Nanobody variants against the eIF3 subunit M PCI domain

Target, the PCI domain of Drosophila erecta eukaryotic translation initiation factor 3 subunit M: LSSKVMIELLGTYTADNACVAREDAMKCIVTALADPNTFLLDPLLALKPVRFLEGDLIHDLLSIFVSEKLPAYVQFYEDHREFVNSQGLNHEQNMKKMRLLTFMQLAESSPEMTFETLTKELQINEDEVEPFVIEVLKTKLVRARLDQANHKVHITSTMH

Starting binder, a 122-residue nanobody (VHH): EVQLLESGGGEVQPGGSLRLSCAASGSTSRLGPMSWYRQAPGKQREWVSTIAVRGFAEYAESVKGRFTISRDNAKNTLYLQMSSLRAEDTAVYYCARIEFRSDGDSEGQEYWGQGTLVTVKP

Predicted structure:
Amino acid sequence: LSSKVMIELLGTYTADNACVAREDAMKCIVTALADPNTFLLDPLLALKPVRFLEGDLIHDLLSIFVSEKLPAYVQFYEDHREFVNSQGLNHEQNMKKMRLLTFMQLAESSPEMTFETLTKELQINEDEVEPFVIEVLKTKLVRARLDQANHKVHITSTMH
Amino acid sequence: EVQLLESGGGEVQPGGSLRLSCAASGSTSRLGPMSWYRQAPGKQREWVSTIAVRGFAEYAESVKGRFTISRDNAKNTLYLQMSSLRAEDTAVYYCARIEFRSDGDSEGQEYWGQGTLVTVKP
């Protein structure tokens, strides 16, 4: 099932049956986190079945992807490695997705970023900045320009 | 294994208030969401309210604005504060929880208390 279909299904639950949709809500979260093409995750947090997972590790993980940056995910993985693996989630794929999501947050808050900021925030070496930004541009979620001479990235637009 | 024990039921006049408690004991390290249900004589058991670990709560339409669910995670205790009570609130009230796990051993397990009677009399 696609993440979109699962999200629509969870939206049909009412107040009286939302807490019994726990398994469906957990599957929906895992599927959305694992999907390399699903970046808009914040609507999941509003779904009643998902809200009834508040306090569970899977909800904590979703919250990190929605509102936190890469270091929070790194710490969560270090603290809960076996949980992440038991869900069938892949740490390297999570890192890639969290780096992209972190970049998107930074791009929304600043029209330009230095390579130094990106290396710190994304936990990558300076020589990795250009390849990373090129991969981000391929997603078409952001329009930006690399300024190699000044070691900066200029953000021209973002998509949500 | 979890044991649930309700208390606080009794007789009350219309418009009155009662506070129900549900003490959980046993393997309580991950209680998850907890619920109140009620069953009036001759009727099916109906859902009343559910509260998540961090306090997000939902209520049946018939009790919204009159009942408040709460929990004390340190004491493993669930509460239902009932106010503006009506004759149709007369029922045996049960606390319940459903445990789901993601550790490969997860089956939905339902735990129910034995119930506490609330009677609203004129």

The site spans helices and loops of the target. Helical Phe52 offers an aromatic surface, Arg22, Lys48 and Arg51 supply positive charge, and the Glu54–Gly55–Asp56 loop forms an acidic stretch with nearby Asp60. The binder starts with CDR2 around target Phe52, CDR1 at Asp56, CDR3 at Arg22 and Gln87, and its framework Trp47 against target Ala15 and Asp16.

Every structure and binding outcome here comes from computation, and none from measurement. Numbering runs sequentially along each chain and follows no antibody scheme. Each variant is compared with the parent, the best design so far.

1. The variant p.Val53Leu + p.Asp105Ile edits two binder loops. Val53 in CDR2 rests against target Gly55, while Asp105 in CDR3 has no consistent partner. Engineered into the starting design, the pair is predicted to tighten binding greatly, and this variant becomes the parent. The pose shifts, with binder Leu53 against target Glu54 and Ile105 against target Glu82 and Ser86. Binder Arg30 gains a hydrogen bond to the target Gly55 backbone and a salt bridge to Asp60, and binder Arg54 gains a backbone hydrogen bond to target Glu54. A nonpolar residue plausibly suits the neighborhood of Glu82 better than an acid, but neither edit can be credited alone.

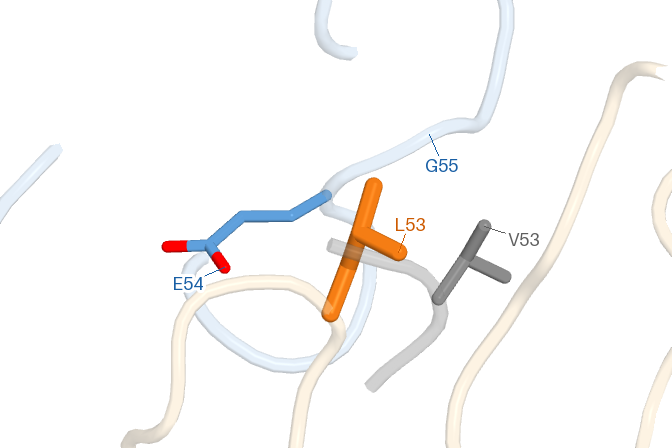
The p.Val53Leu edit beside target Glu54 and Gly55, with the old side chain gray, the new one orange and target residues blue. Dashes in these pictures mark polar contacts in a single prediction; a bond that most other predictions lack is treated as absent in the text.

2. In p.Arg30Asn + p.Phe100Tyr, the outgoing arginine engages target Gly55, Leu57 and Asp60, and the phenylalanine lies against target Arg22, Leu53, Gly55 and Asp56. The variant's affinity is estimated to be far lower than the parent's. No reliable pose emerges. Asparagine lacks the charge and reach for the Asp60 salt bridge, a likely cost, though the two edits are not separated here.

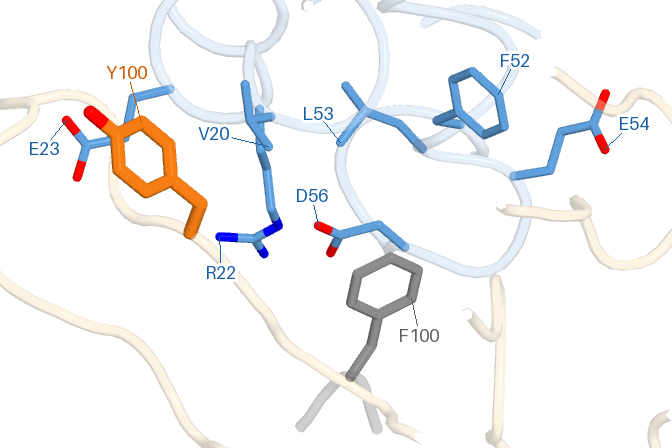
The p.Phe100Tyr edit, laid onto the parent's pose, near target Arg22, Phe52, Leu53 and Asp56.

3. The edit p.Phe100Asn removes the CDR3 ring that contacts target Arg22, Leu53, Gly55 and Asp56. Flag on this edit: a large predicted affinity loss. Asn100 touches and hydrogen-bonds to Arg22 but gives up the other partners. A small polar group apparently cannot replace the ring's broad packing.

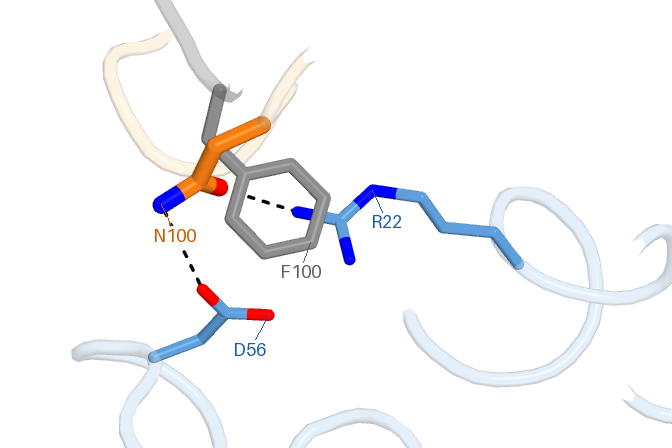
The p.Phe100Asn edit with target Arg22 and Asp56, the parent laid onto the new pose.

4. With p.Leu53Phe, an aromatic ring replaces the binder leucine that leans on target Glu54. Predicted binding verdict: worsened. Phe53 still meets Glu54, so the contacts do not explain the drop. The larger, stiffer side chain may fit this loop less comfortably.

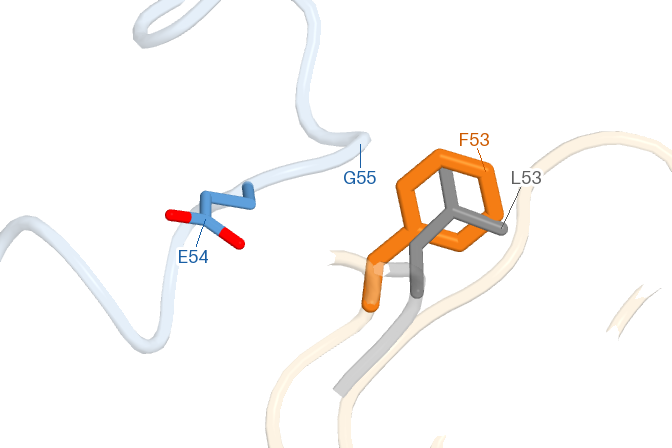
The p.Leu53Phe edit beside target Glu54 and Gly55.

5. The edit p.Glu58Trp replaces a CDR2 acid that sits against target Ala15, Lys48 and Phe52 and forms a salt bridge with the lysine. Built into the parent, it is expected to loosen binding sharply. The binder can no longer be placed with confidence. Losing the charge pair is a likely cause, and the bulky indole may add crowding.

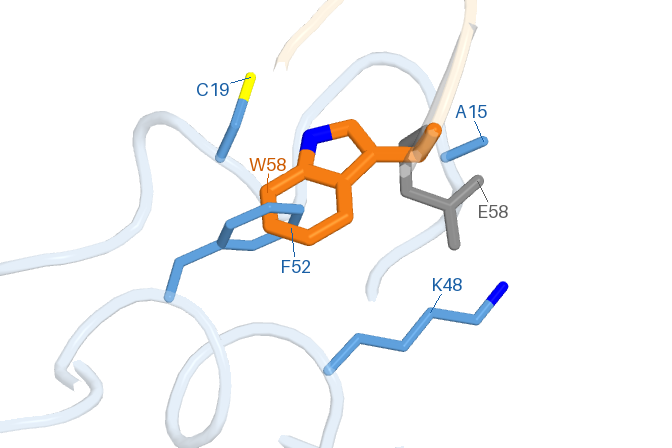
The p.Glu58Trp edit, laid onto the parent's pose, with target Ala15, Cys19, Lys48 and Phe52.

6. In CDR3, p.Asp103Ile changes a residue that only grazes target Leu57 and Phe83. Affinity is estimated to be far below the parent's. Ile103 merely brushes target Ser86 and Gln87. Binder Leu53 picks up target Gly55, but binder Arg30, Phe100 and Ile105 lose their packing against target Leu57, Gly55 and Ser86, respectively. These scattered losses suggest that the aspartate supports the loop shape that positions other side chains.

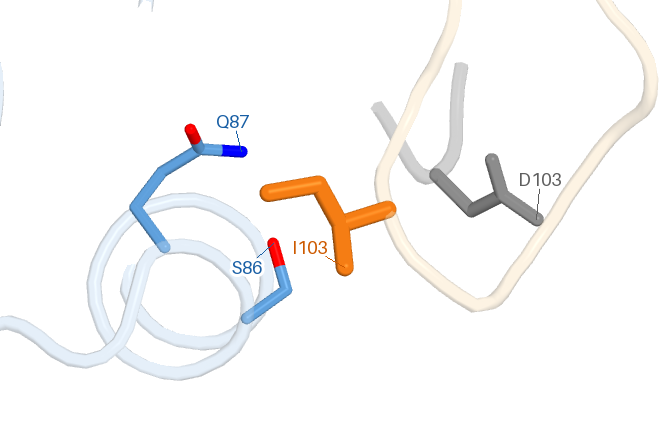
The p.Asp103Ile edit with target Ser86 and Gln87, the parent laid onto the new pose.

7. The edit p.Ala52Asn puts an amide where a CDR2 methyl group meets target Phe52. Flag on this edit: a steep fall in predicted affinity. The modelled complex is too uncertain to assign contacts. The space against the target's ring is probably too tight and nonpolar for asparagine.

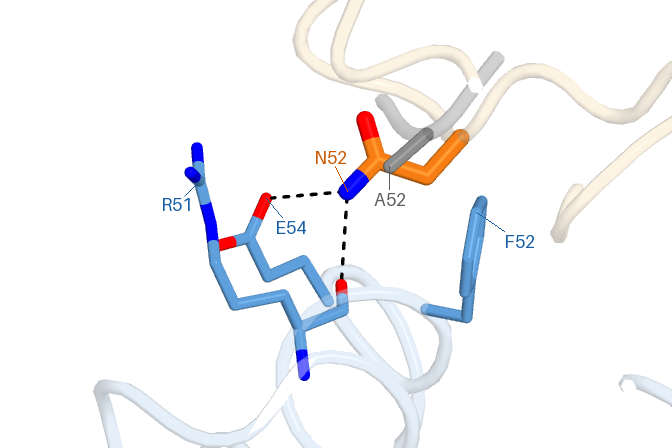
The p.Ala52Asn edit near target Arg51, Phe52 and Glu54.

8. In CDR1, p.Leu31Val shortens a side chain in marginal contact with target Glu54 and Gly55. Computed binding verdict: improved, and the edit joins the parent. Val31 touches the same residues just as lightly, so the contacts offer no explanation. A compact, beta-branched residue might help settle the loop next to binder Arg30.

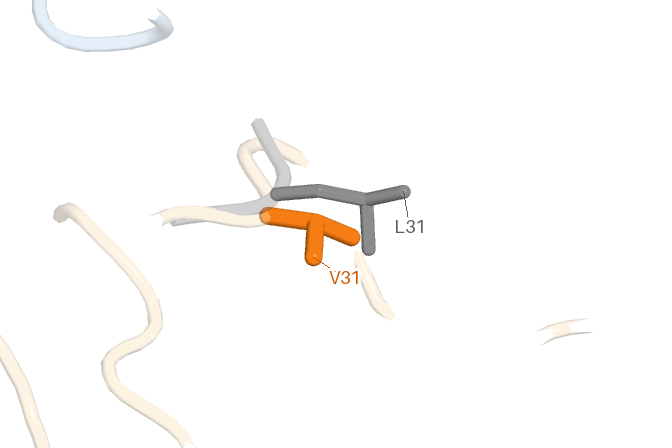
The p.Leu31Val edit, with no target residue close enough to be drawn.

9. The edit p.Glu58Ala trims away the acid that pairs with target Lys48 and touches Ala15 and Phe52. Introduced into the parent, it is predicted to weaken binding greatly. No dependable pose is found. Since small alanine and large tryptophan both fare badly, the missing carboxylate is a likelier shared cause than size.

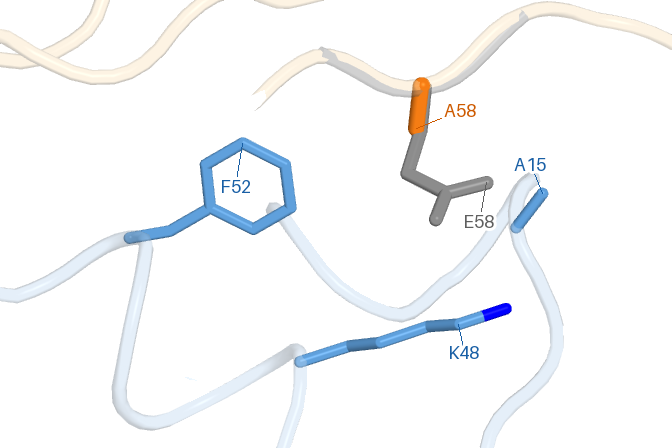
The p.Glu58Ala edit, laid onto the parent's pose, with target Ala15, Lys48 and Phe52.

10. With p.Pro33Ile, the binder exchanges a CDR1 proline that just reaches target Phe52. The variant's estimated affinity is much lower than the parent's. Ile33 makes fuller contact with Phe52, but binder Arg30 loses target Leu57 and its salt bridge to Asp60, and binder Leu53 moves from target Glu54 to Gly55. Proline may hold CDR1 in a shape that matters more than extra local packing.

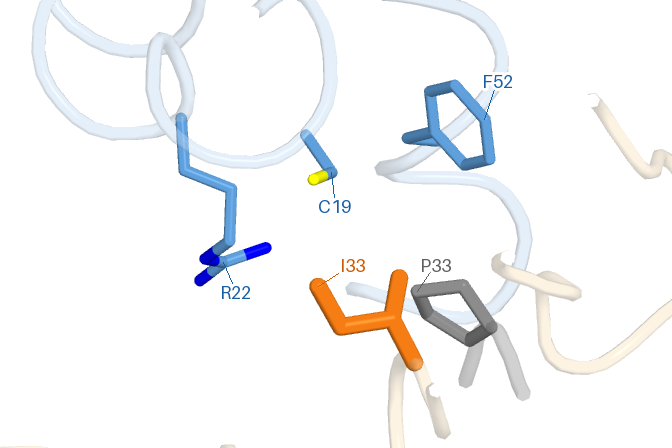
The p.Pro33Ile edit near target Cys19, Arg22 and Phe52.

11. Both edits of p.Ile51Pro + p.Tyr59Arg fall in CDR2, where Ile51 skims target Phe52 and Tyr59 has no lasting target contact. Flag on the pair: a large computed affinity loss. The binder's placement becomes uncertain. Proline removes a backbone hydrogen-bond donor and could distort the strand between binder Thr50 and Ala52, although the new arginine may also contribute.

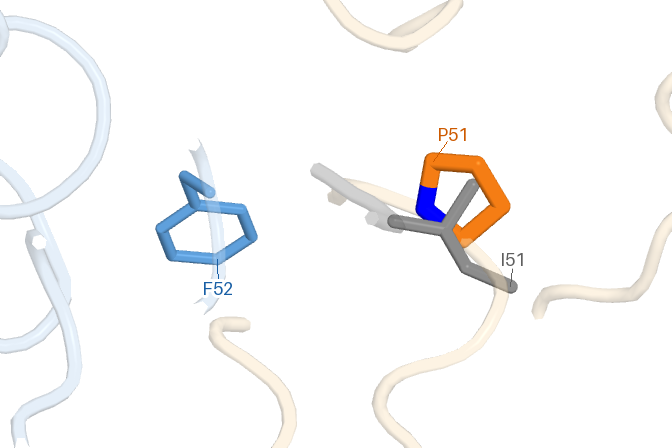
The p.Ile51Pro edit, laid onto the parent's pose, beside target Phe52.

12. On its own, p.Phe100Tyr adds a hydroxyl to the ring lying against target Arg22, Leu53, Gly55 and Asp56. Predicted binding verdict: worsened. Tyr100 hydrogen-bonds to Arg22 and retains most of the packing but loses target Leu53. As with asparagine, a new polar bond seems not to repay the lost nonpolar contact.

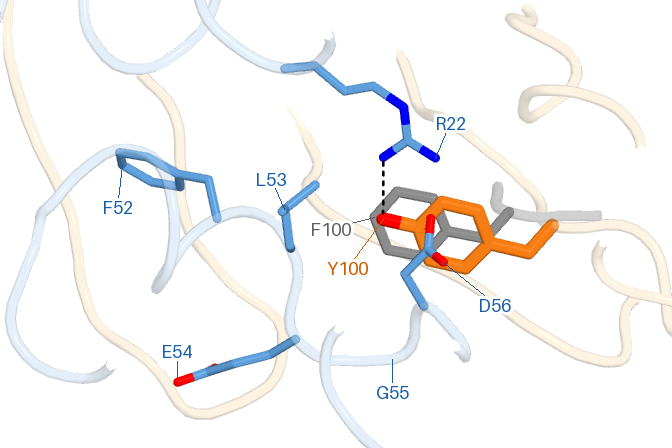
The p.Phe100Tyr edit among target Arg22, Leu53, Gly55 and Asp56.

13. The edit p.Glu58Asp shortens by one methylene the acid that meets target Ala15, Lys48 and Phe52. Engineered into the parent, it is predicted to leave binding about the same, and the parent keeps Glu58. Asp58 loses Phe52, retains Ala15 and the Lys48 salt bridge, and adds a hydrogen bond to the Ala15 backbone. Set beside alanine and tryptophan, this points to negative charge as the main requirement.

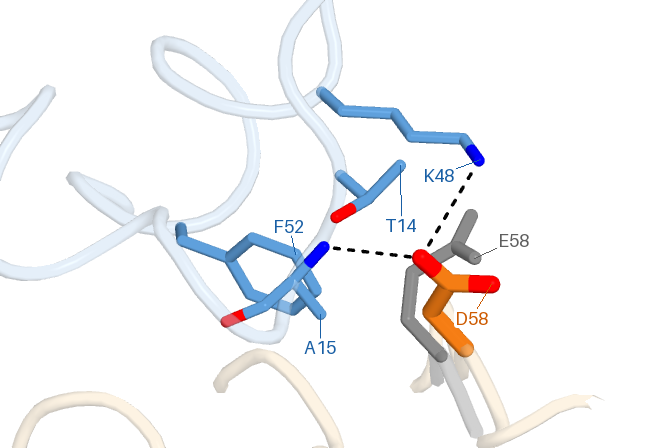
The p.Glu58Asp edit with target Thr14, Ala15, Lys48 and Phe52.

14. The edit p.Arg30Gly removes the CDR1 side chain that bonds to the target Gly55 backbone, lies on Leu57 and pairs with Asp60. Affinity is estimated to be far lower than the parent's. No trustworthy pose remains, as in the variant carrying Asn30. Arginine probably anchors the binder to this acidic stretch, and glycine may also slacken the loop.

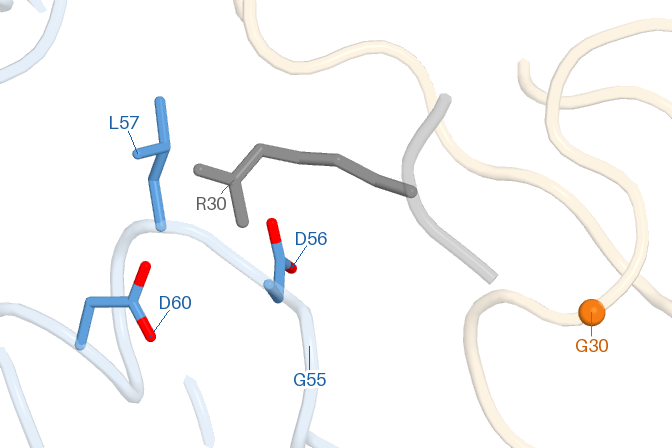
The p.Arg30Gly edit, laid onto the parent's pose, with target Gly55, Asp56, Leu57 and Asp60.

15. In CDR2, p.Thr50Phe enlarges a residue resting on target Phe52. Flag on this edit: a major loss of predicted affinity. The complex has no well-defined arrangement. Although two aromatic rings can stack, there is probably no room for a second one here, echoing the result at binder position 52.

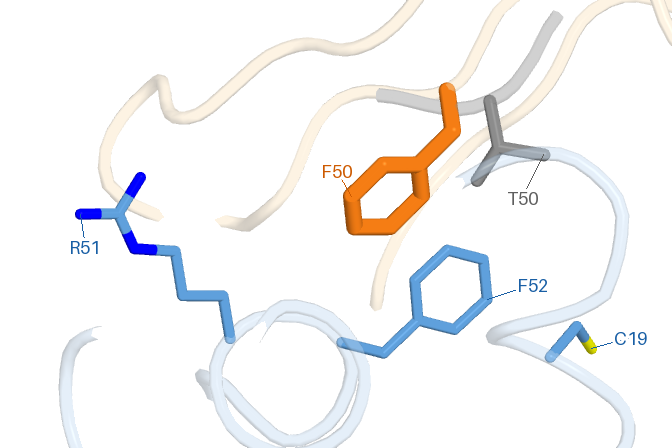
The p.Thr50Phe edit near target Cys19, Arg51 and Phe52.

16. The edit p.Gly108Pro replaces a CDR3 glycine with no persistent target contact. Modelled binding verdict: improved, and the edit is carried into the parent. Pro108 sits against target Arg22. Its ring supplies a packing surface that glycine lacks, and its restricted backbone may reduce the cost of ordering the loop.

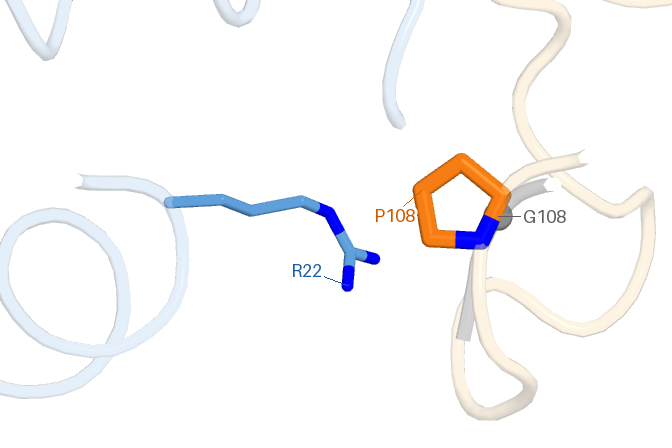
The p.Gly108Pro edit beside target Arg22.

17. In p.Phe100Ser + p.Pro108Tyr, the outgoing phenylalanine covers target Leu53, Gly55 and Asp56, and the proline meets target Arg22. Placed in the parent, the pair is expected to loosen binding. Ser100 trades the ring's packing for a hydrogen bond to Asp56, while Tyr108 still touches Arg22. Lost packing would fit the other results at position 100, but removing proline could share the blame.

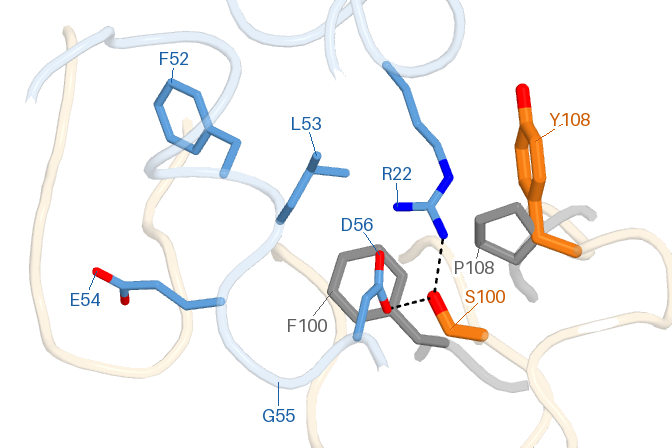
The p.Phe100Ser + p.Pro108Tyr edits with target Arg22, Leu53, Gly55 and Asp56.

18. The variant p.Phe56Tyr + p.Pro108Ile alters the CDR2 ring lying across target Lys48, Arg51 and Phe52, along with the proline against target Arg22. Its affinity is estimated to be far below the parent's. The pose shifts, Tyr56 loses Lys48, and Ile108 finds no stable partner. Binder Leu53 slides from target Glu54 to Gly55, while binder Arg30 and Arg54 lose their bonds to target Asp60 and Glu54, respectively. The rearrangement probably underlies the loss, and either edit could cause it.

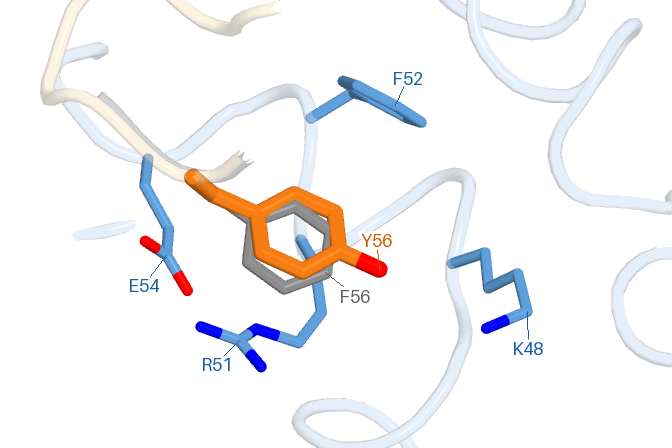
The p.Phe56Tyr edit with target Lys48, Arg51, Phe52 and Glu54, the parent laid onto the new pose.

The best design overall is variant 16, which carries p.Leu31Val + p.Val53Leu + p.Asp105Ile + p.Gly108Pro. It is predicted to bind far better than the start, with a confidently modelled interface.

Final sequence: EVQLLESGGGEVQPGGSLRLSCAASGSTSRVGPMSWYRQAPGKQREWVSTIALRGFAEYAESVKGRFTISRDNAKNTLYLQMSSLRAEDTAVYYCARIEFRSDGISEPQEYWGQGTLVTVKP

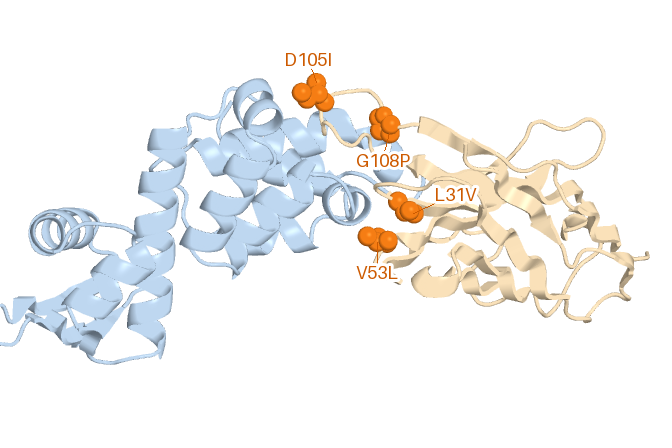
The whole final complex, with the target pale blue, the binder pale orange and side chains that differ from the start as orange spheres.

Against this target, the predictions favor a close fit around target Phe52. The binder supplies compact residues there, Pro33, Thr50 and Ala52, together with the aromatic Phe56. They also favor a charged anchor on each side: an acid at binder position 58, either glutamate or aspartate, for target Lys48, and arginine at position 30 for target Asp60 and the Gly55 backbone.

Elsewhere the preferred contacts are mostly nonpolar. Binder Phe100 covers target Leu53, Gly55 and Asp56, and Pro108 meets target Arg22. Binder Leu53, against target Glu54, and Ile105, against target Phe83 and Ser86, are favored as a pair. Binder Trp47 and Arg54 also line the interface, though no variant tests them. Val31 and Asp103 are preferred in the binder despite little direct contact, possibly for loop shape.

The predictions argue against adding bulk beside target Phe52, removing either charged anchor, or trading the packing of binder Phe100 for a hydrogen bond. A new contact is worth judging by what happens across the rest of the interface, especially to the contacts of binder Arg30.